Nanobody mutations against a helix-turn-helix protein from [Clostridium] leptum

The site on this DNA-binding helix-turn-helix protein poses a problem of mixed chemistry. Acidic and basic side chains lie among a few aliphatic and aromatic ones, on helices and their adjoining loops. A binder has to cover the nonpolar surface while giving nearby charges either a partner or access to water. All complexes here are modeled, and every binding outcome is a prediction drawn from those models, not a measurement.

Target sequence (possibly one domain of the protein): MKNLFGAILQELRKDHKITQKDLADILGVTSKTISNYETGSQFPDLLIIIKLAEYFDVNMDYLGGRTRISSKWETIEKGLEVNNLNLNLDDLLTLDNEDKKLIISFIKRLRKQKSYPQKNKNSI

Starting nanobody (VHH), 113 residues: QVQLQESGGGLVQPGGSLRLSCAASGTNVKLNNMGWYRQAPGKERELVASITSKNRTLYAESVEGRFTISRDNVKNTLYLQMNSLKPEDTAMYYCRDFNSDSWGQGTQVTVSS

Co-folded model of the target and the binder:
């Protein structure tokens, strides 16, 4: 079985500019253990995986290679609520297909004709 | 050019507290991933606390619950609050900006009775 976790971990580590030793120091393991995680020779326990997801600010499905969408669900929900619109995701998901198509077309029209909303001002 | 200057080290009794500061210039601590390392005599330098540009923190198990990494974006300064200090915390402490791979000169923390 291909080890998608190990490749994703290595990518995240390199993007954050930390070494295998740095991760080892923080996680209380050896540099060899980190190398084994990244090559797939060894897998971390669940607690270590949760720590990594929190630190790198990614969801667990991303770390497991099940999705390329790294955002946490709570961050997505906050983004939808930032405009104080009382938006309920269940209301959107239970619409029939024709109403979903109408909403999608409206979103596409607005994105063509308007500048995008301001990005999160408290971080990158 | 990035420059980092640590301060706040000193001699303290077990159970005491210290707050280390790392004043930065030539970089913006708000935008960077940063960390505190320590090096005890005869040992390799080790990462003990890290903070990302998104304010996610990670601590070595040996200091978790006792040390707190933070930053003041107005003063462009990284901090390490160290509580419940133990003799094994004795080391030279360094701050590092991961983005530029820059290091400070270090500040000595000595915990002894």
């Amino acid at each position: 079985m291909k080890n998608l976790f190990g490749a994703i971990l290595q990518e995240l580590r390199k993007d954050h500019k930390i070494t295998q030793k740095d991760l080892a120091d923080i996680l209380g393991v050896t540099s060899k253990t980190i190398s084994n995680y990244e090559t797939g020779s060894q897998f971390p326990d669940l607690l270590i995986i949760i720590k990594l997801a929190e630190y790198f600010d990614v969801n667990m499905d991303y770390l497991g290679g099940r999705t390329r969408i790294s955002s946490k669900w709570e961050t997505i929900e906050k983004g939808l609520e930032v405009n104080n619109l009382n938006l309920n995701l269940d209301d959107l998901l239970t619409l029939d297909n024709e109403d979903k198509k109408l909403i999608i077309s409206f979103i596409k029209r607005l994105r063509k004709q308007k500048s995008y909303p301001q990005k999160n001002k408290n971080s990158i | 050019q990035v420059q980092l200057q640590e301060s706040g080290g000193g001699l303290v009794q077990p159970g005491g507290s210290l707050r280390l500061s790392c004043a930065a210039s030539g970089t913006n601590v708000k935008l960077n991933n940063m960390g505190w390392y320590r090096q005890a005599p005869g040992k390799e330098r080790e990462l003990v606390a890290s903070i990302t540009s998104k304010n996610r923190t990670l601590y070595a198990e040996s200091v978790e619950g006792r040390f707190t990494i933070s930053r003041d974006n107005v003063k462009n300064t990284l901090y390490l609050q160290m509580n419940s200090l133990k003799p094994e915390d004795t080391a030279m402490y360094y701050c590092r900006d991961f983005n530029s791979d820059s290091w400070g000169q270090g500040t000595q923390v000595t915990v002894s009775s």

Residues are numbered sequentially along each chain, not by an antibody scheme. At the start, the binder's framework meets target K21, D22, D25, I26 and K51. CDR2 lies against target E54, Y55 and D57, while CDR3 reaches target I18 and D22. Each candidate is made from, and compared with, the parent sequence, meaning the best design so far. Mutations are always in the binder.

1. N33D/Y59L ranks better than the starting sequence. In CDR1, N33 only grazes target H16, whereas D33 hydrogen-bonds to it, a carboxylate being a good acceptor for an imidazole NH. In CDR2, position 59 makes marginal contact with target I26 as either tyrosine or leucine. The new hydrogen bond is a plausible source of the gain, but the two mutations are not tested apart. Both enter the parent sequence.

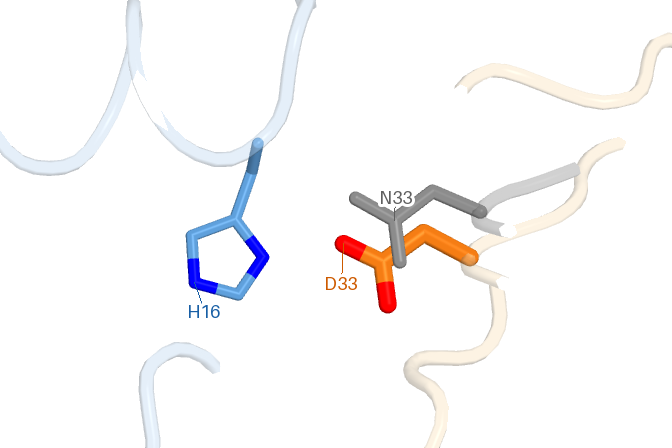
N33D beside target H16, with the old side chain gray, the new one orange and target residues blue. The close-ups each come from a single predicted structure, whose polar contacts are dashed; only those that persist from model to model count as bonds in the text.

2. S50A is expected to reduce affinity sharply. In the parent sequence, S50 of CDR2 rests against target Y55 and hydrogen-bonds to it. Alanine lacks the hydroxyl for that bond, but the candidate yields no reliable model of the complex, so the cause of so large a drop is uncertain. S50 stays for now.

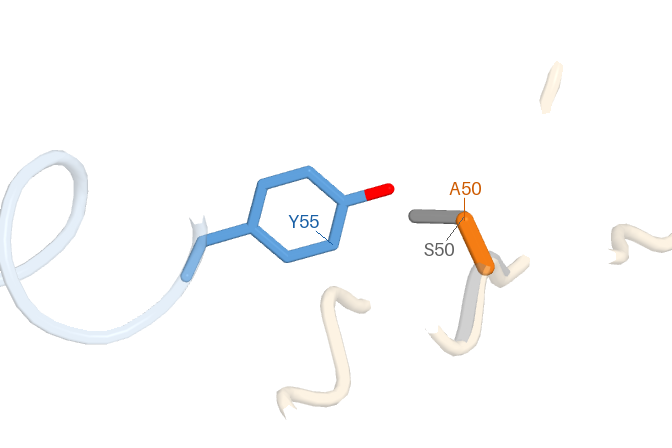
S50A and target Y55, with the variant overlaid on the parent complex.

3. With L58M/N99F, predicted binding is improved. In CDR2, the flexible M58 covers target I26 and Y55, as leucine did. In CDR3, N99 scarcely reaches target K17, while F99 lies against both H16 and K17. An aromatic ring suits an imidazole and the methylene chain of a lysine, so the added coverage may explain the gain, although a contribution from M58 cannot be separated out. Both mutations are carried forward.

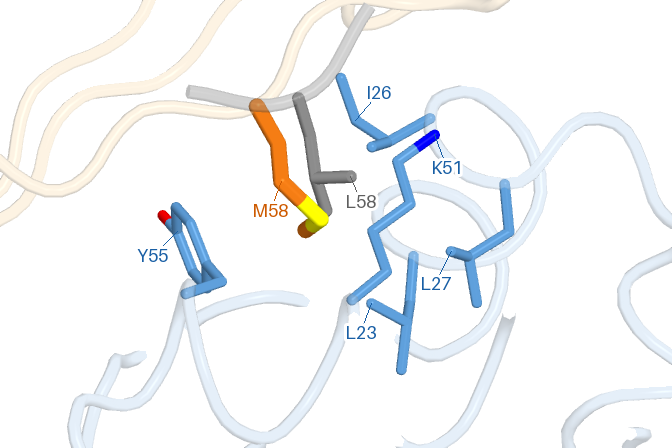
L58M among target L23, I26, L27, K51 and Y55.

4. D33T underperforms badly in silico. The hydrogen bond from D33 to target H16 disappears, and threonine only brushes target H16, I18 and Y55. Binder T52 picks up contact with target H16, and binder F98 with target K17, yet these evidently do not compensate. This single mutation suggests that the carboxylate's interaction with the histidine matters more than some extra loose contact. D33 is retained.

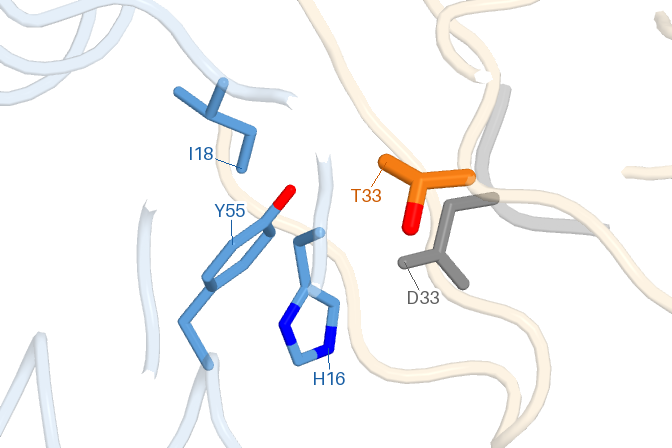
D33T near target H16, I18 and Y55.

5. S50W is expected to be a much weaker binder. Serine's contacts with target Y55 give way to an indole lying against target H16, I18 and F56. Elsewhere, binder A60 loses target I26 and binder F99 loses target H16. The large ring probably finds room only by disturbing the surrounding fit, and the candidate is dropped.

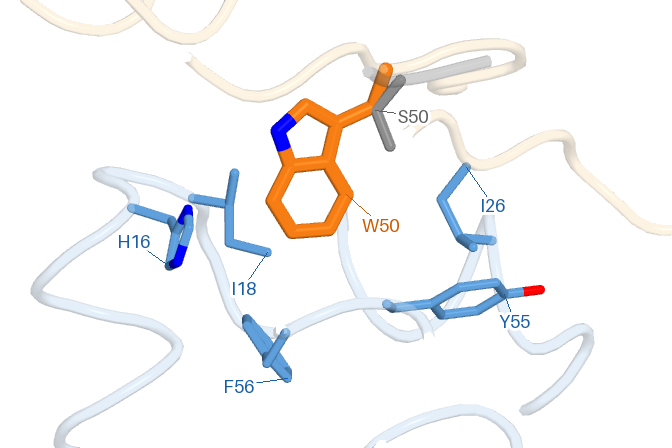
S50W with target H16, I18, I26, Y55 and F56.

6. R96H ranks far worse than the parent sequence. R96, in CDR3, forms a salt bridge with target D22. Histidine is shorter and mostly uncharged at neutral pH, so it is unlikely to reproduce that pairing. No dependable binding arrangement emerges for the candidate, and the arginine stays.

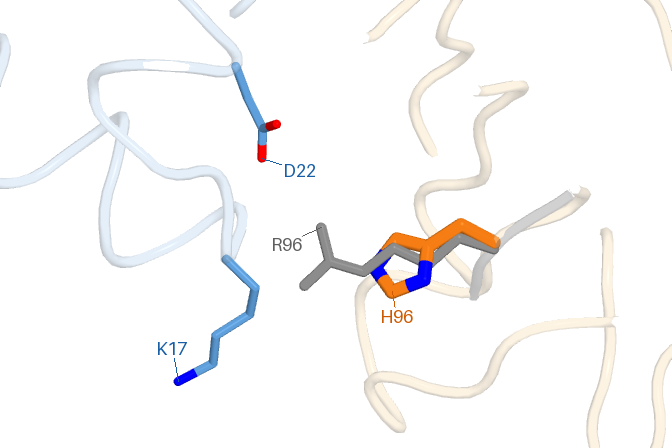
R96H near target K17 and D22, superimposed on the parent complex.

7. For D33F/F98N, predicted binding is greatly reduced. The parent sequence uses D33 to hydrogen-bond to target H16, and F98 of CDR3 to cover target I18. The candidate puts a nonpolar ring at the polar contact and a small amide at the nonpolar one. Either mismatch could be responsible, and the model is too uncertain to show new contacts. Neither mutation is kept.

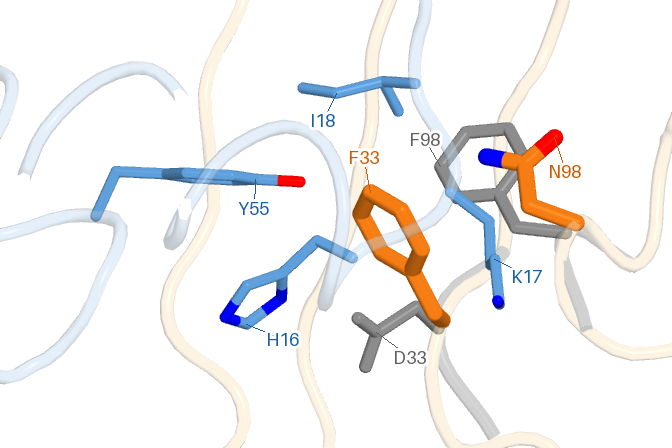
D33F/F98N placed on the parent complex, with target H16, K17, I18 and Y55.

8. F98V falls far below the parent sequence in the ranking. Valine keeps the position hydrophobic, but it is short and branched close to the backbone, and may not reach target I18 as the phenyl ring does. That remains an inference, because the complex cannot be modeled with confidence. Hydrophobicity alone seems insufficient, and F98 remains.

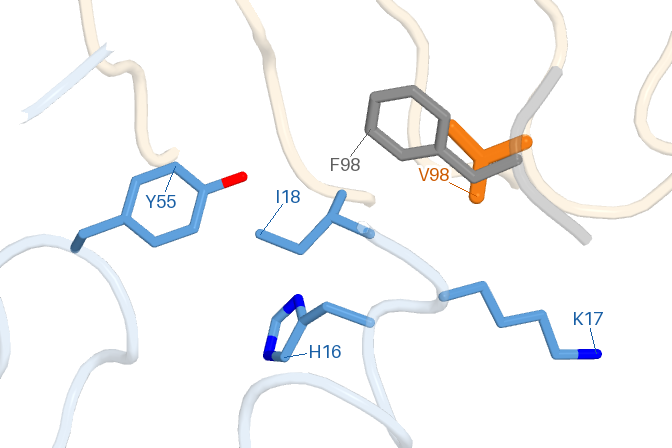
F98V with target H16, K17, I18 and Y55.

9. F98Q is expected to cost a great deal of affinity. Glutamine gives up the contact with target I18 and hydrogen-bonds to the backbone of target H16. Binder D33 gains packing against H16, and binder R96 bonds to the backbone of target K17, but binder F99 loses its contact with both residues. The new polar bonds appear to be a poor exchange for aromatic coverage, and F98 may also help position its neighbor. The parent sequence stands.

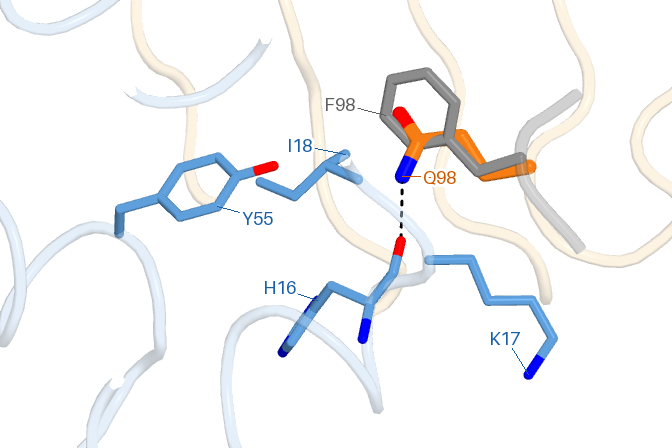
F98Q beside target H16, K17, I18 and Y55.

10. R96G underperforms the parent sequence by a wide margin in silico. Glycine removes the whole side chain that pairs with target D22, and it may also loosen the base of CDR3. With no trustworthy model of the complex, the two effects cannot be distinguished. The mutation is discarded.

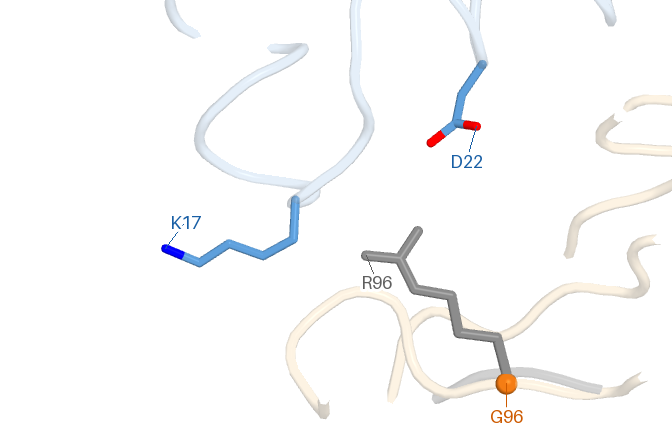
R96G overlaid on the parent complex, near target K17 and D22.

11. With R96Q, a far weaker binder is expected. Glutamine keeps some of arginine's length and can donate hydrogen bonds, but it has no charge to offer target D22. Again the binder finds no convincing placement. Together with histidine and glycine, this points to a need for a long, positively charged side chain, so R96 is kept.

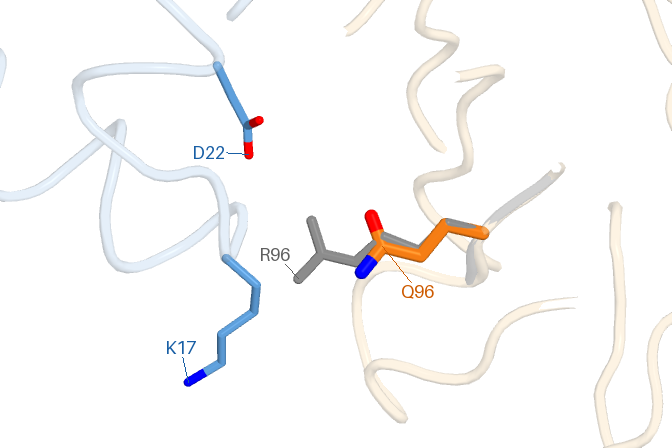
R96Q and target K17 and D22, shown on the parent complex.

12. T52S/R56N leaves predicted binding essentially unchanged. Both positions are in CDR2, and S52 touches target Y55 as threonine does. R56 lies along target E54, Y55 and D57 and forms salt bridges with the acids, but it also sits near the like charge of target K72. N56 keeps contact with E54 and Y55 and hydrogen-bonds to the E54 backbone. That bond and the relief of repulsion may offset the lost salt bridges, which seem dispensable in this combination. The parent sequence is not replaced.

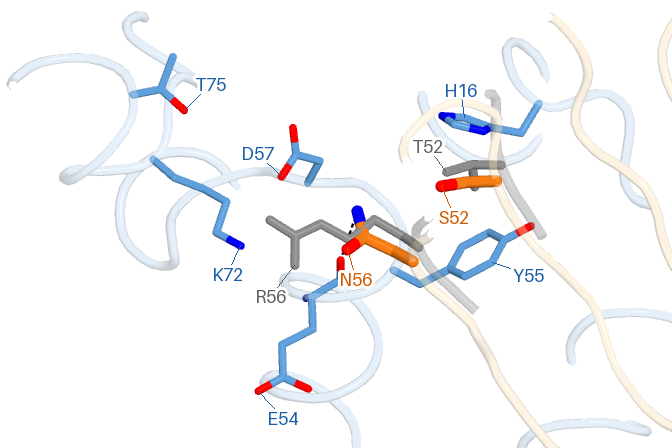
T52S/R56N with target H16, E54, Y55, D57 and K72.

13. D33Y/R56S ranks much worse. Tyrosine puts a bulky ring in place of the carboxylate that bonds to target H16, and serine is probably too short to match R56 across target E54, Y55 and D57. The modeling gives no credible complex. The loss agrees with the earlier replacements of D33, but the share due to R56S is unknown, and both mutations are dropped.

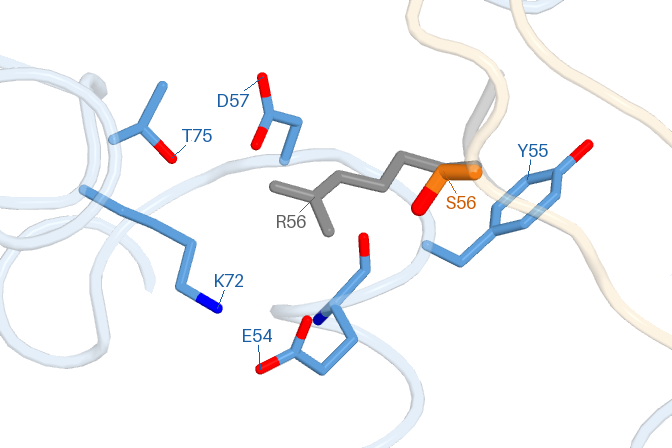
R56S near target E54, Y55, D57 and K72, with the variant laid over the parent complex.

14. S50A outperforms the parent sequence in silico. Alanine keeps the contact with target Y55 without serine's hydrogen bond, and a methyl group is a reasonable partner for an aromatic ring. The same mutation fared very poorly in candidate 2, before L58M/N99F was present. Those mutations may stabilize the interface enough to make the hydroxyl unnecessary, or the reversal may partly reflect uncertainty in the predictions. A50 joins the parent sequence.

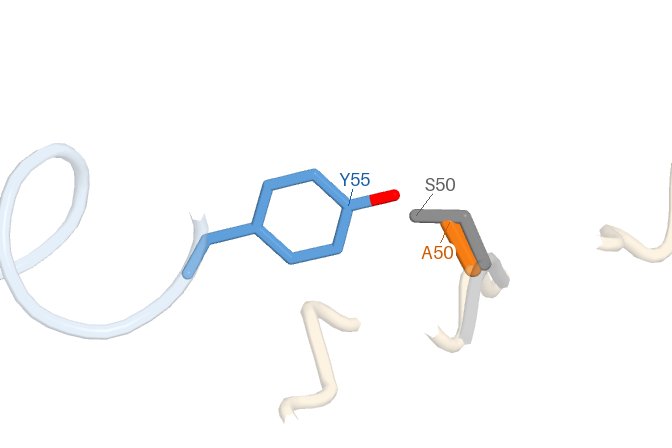
S50A next to target Y55.

15. L31N/I51D is expected to lower affinity substantially. Position 31, in CDR1, has no persistent target contact with either residue, and I51 of CDR2 loses its faint contact with target Y55 on becoming aspartate. The binder shifts as a whole. D33 gains contact with target H16 and I18 and a hydrogen bond to Y55, while framework Y37 loses target D22 and framework E44 loses target K21. Position 51 usually faces into a nanobody's core, where a charge could distort CDR2, though neither mutation is isolated here. Both are rejected.

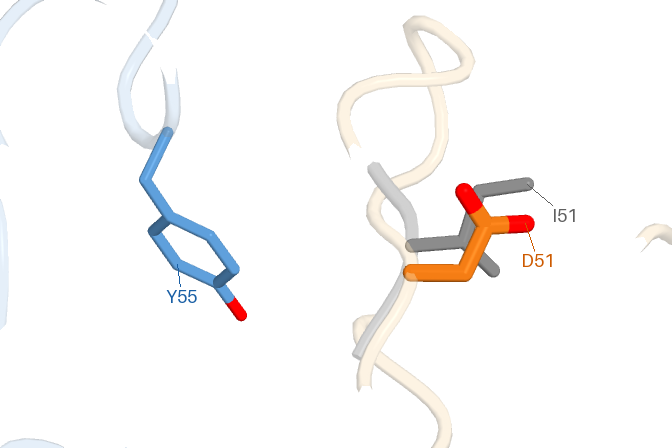
I51D and target Y55.

16. Predicted binding drops steeply with A50W/R56Q. Tryptophan replaces the small side chain against target Y55, and glutamine removes the charge that R56 pairs with target D57. No well-defined complex results. Crowding at position 50 would fit candidate 5, so this outcome says little about glutamine at 56. The parent sequence is unchanged.

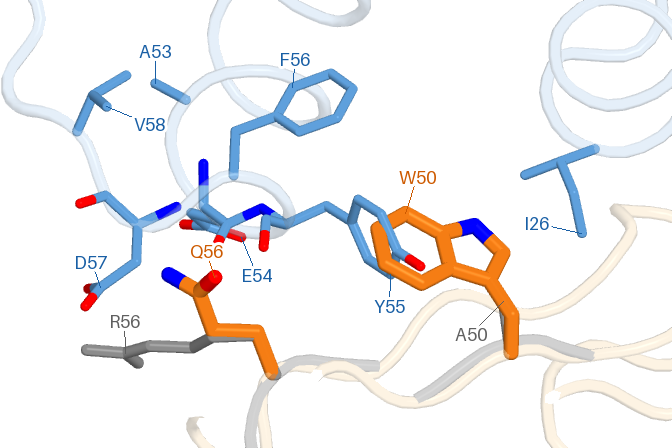
A50W/R56Q superimposed on the parent complex, with target I26, E54, Y55, F56 and D57.

17. R56E ranks far below the parent sequence. Arginine lies against target E54, Y55 and D57, with a salt bridge to D57. Glutamate might suit nearby target K72, but it would bring a negative charge up to the acidic E54 and D57. Repulsion is a likely explanation, given that neutral asparagine was tolerated in candidate 12, although there is no reliable model to confirm it. R56 stays.

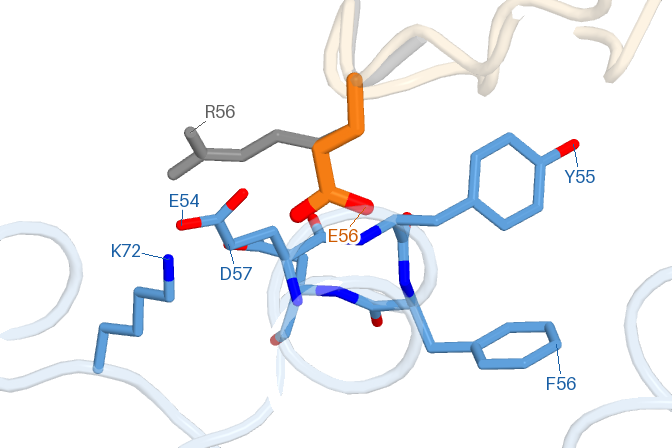
R56E placed on the parent complex near target E54, Y55, D57 and K72.

18. L31M is expected to enhance affinity. Neither leucine nor methionine at this CDR1 position makes lasting contact with the target. The only difference elsewhere is that binder K54 stops packing against target D57, while keeping their salt bridge. The contacts do not explain the gain. M31 is carried forward.

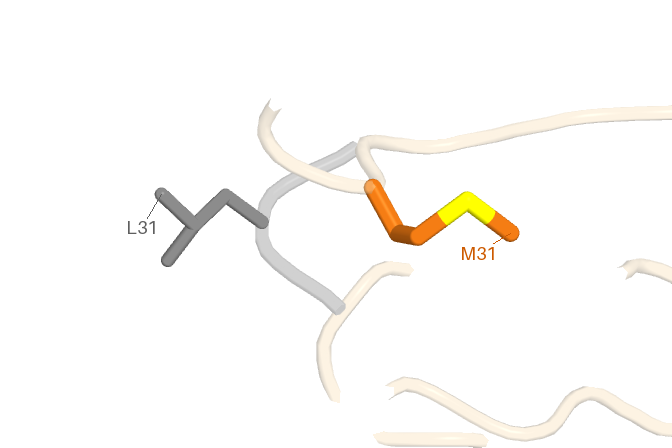
L31M, with the earlier binder overlaid on the new complex and no target residue close enough to draw.

19. K54Y/L59Q underperforms heavily in silico. In CDR2, K54 forms a salt bridge with target D57, which the uncharged tyrosine only skims. The backbone of L59 hydrogen-bonds to target K51, whereas Q59 is left with a slight touch on target I26. Since glutamine has the same backbone groups, that loss suggests a local displacement. Either change could account for the outcome, and neither is adopted.

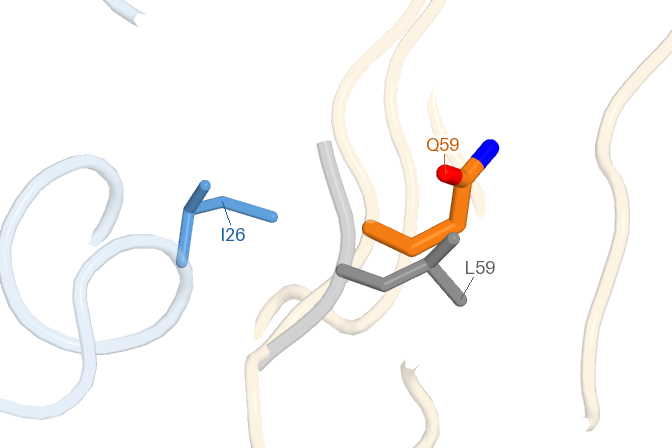
L59Q near target I26.

The best design overall is candidate 18, which carries L31M/N33D/S50A/L58M/Y59L/N99F. It ranks far better than the starting nanobody, and its interface is modeled with confidence.

Final sequence: QVQLQESGGGLVQPGGSLRLSCAASGTNVKMNDMGWYRQAPGKERELVAAITSKNRTMLAESVEGRFTISRDNVKNTLYLQMNSLKPEDTAMYYCRDFFSDSWGQGTQVTVSS

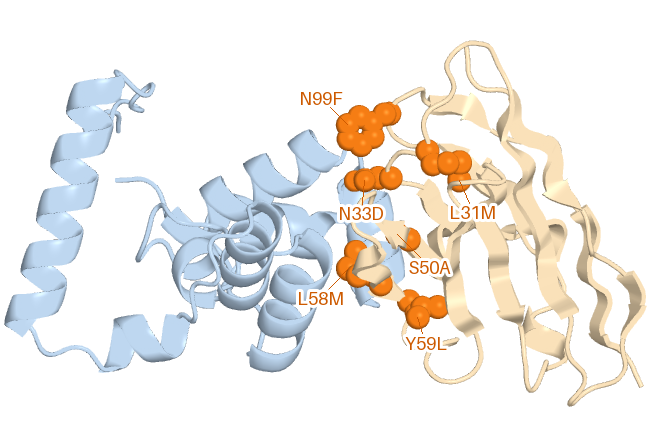
The whole final complex, with the target pale blue, the binder pale orange and the side chains that differ from the start as orange spheres.

Around target H16, K17, I18 and D22, the predictions favor closely matched chemistry. Binder position 96 needs a long cation, arginine among those tried, to pair with D22. Position 33 does best with aspartate bonding to H16. Phenylalanine at 98 covers I18 and K17, and neither a smaller hydrophobe nor an amide substitutes for it. A second phenylalanine at 99 extends the coverage to H16, though its benefit is seen only together with M58.

Around target Y55 and I26, the models favor a small residue at binder position 50, alanine once M58 and F99 are present, flanked by T52 and a nonpolar side chain at 58. Near target E54 and D57, they favor keeping binder K54 and a positive or suitable neutral residue at 56. In the framework, Y37, E44, R45, E46, L47 and A60 hold the target stretch from K21 to I26, and E64 pairs with target K51, but none of these is tested by mutation. Methionine at 31 is preferred for reasons the interface does not reveal.

The predictions argue against bulk at 50, an acid at 56, and any of the tested replacements for D33, R96 or F98. With less certainty, they also disfavor a charge at 51. New contacts are not expected to help when they come at the expense of those that already seat the binder.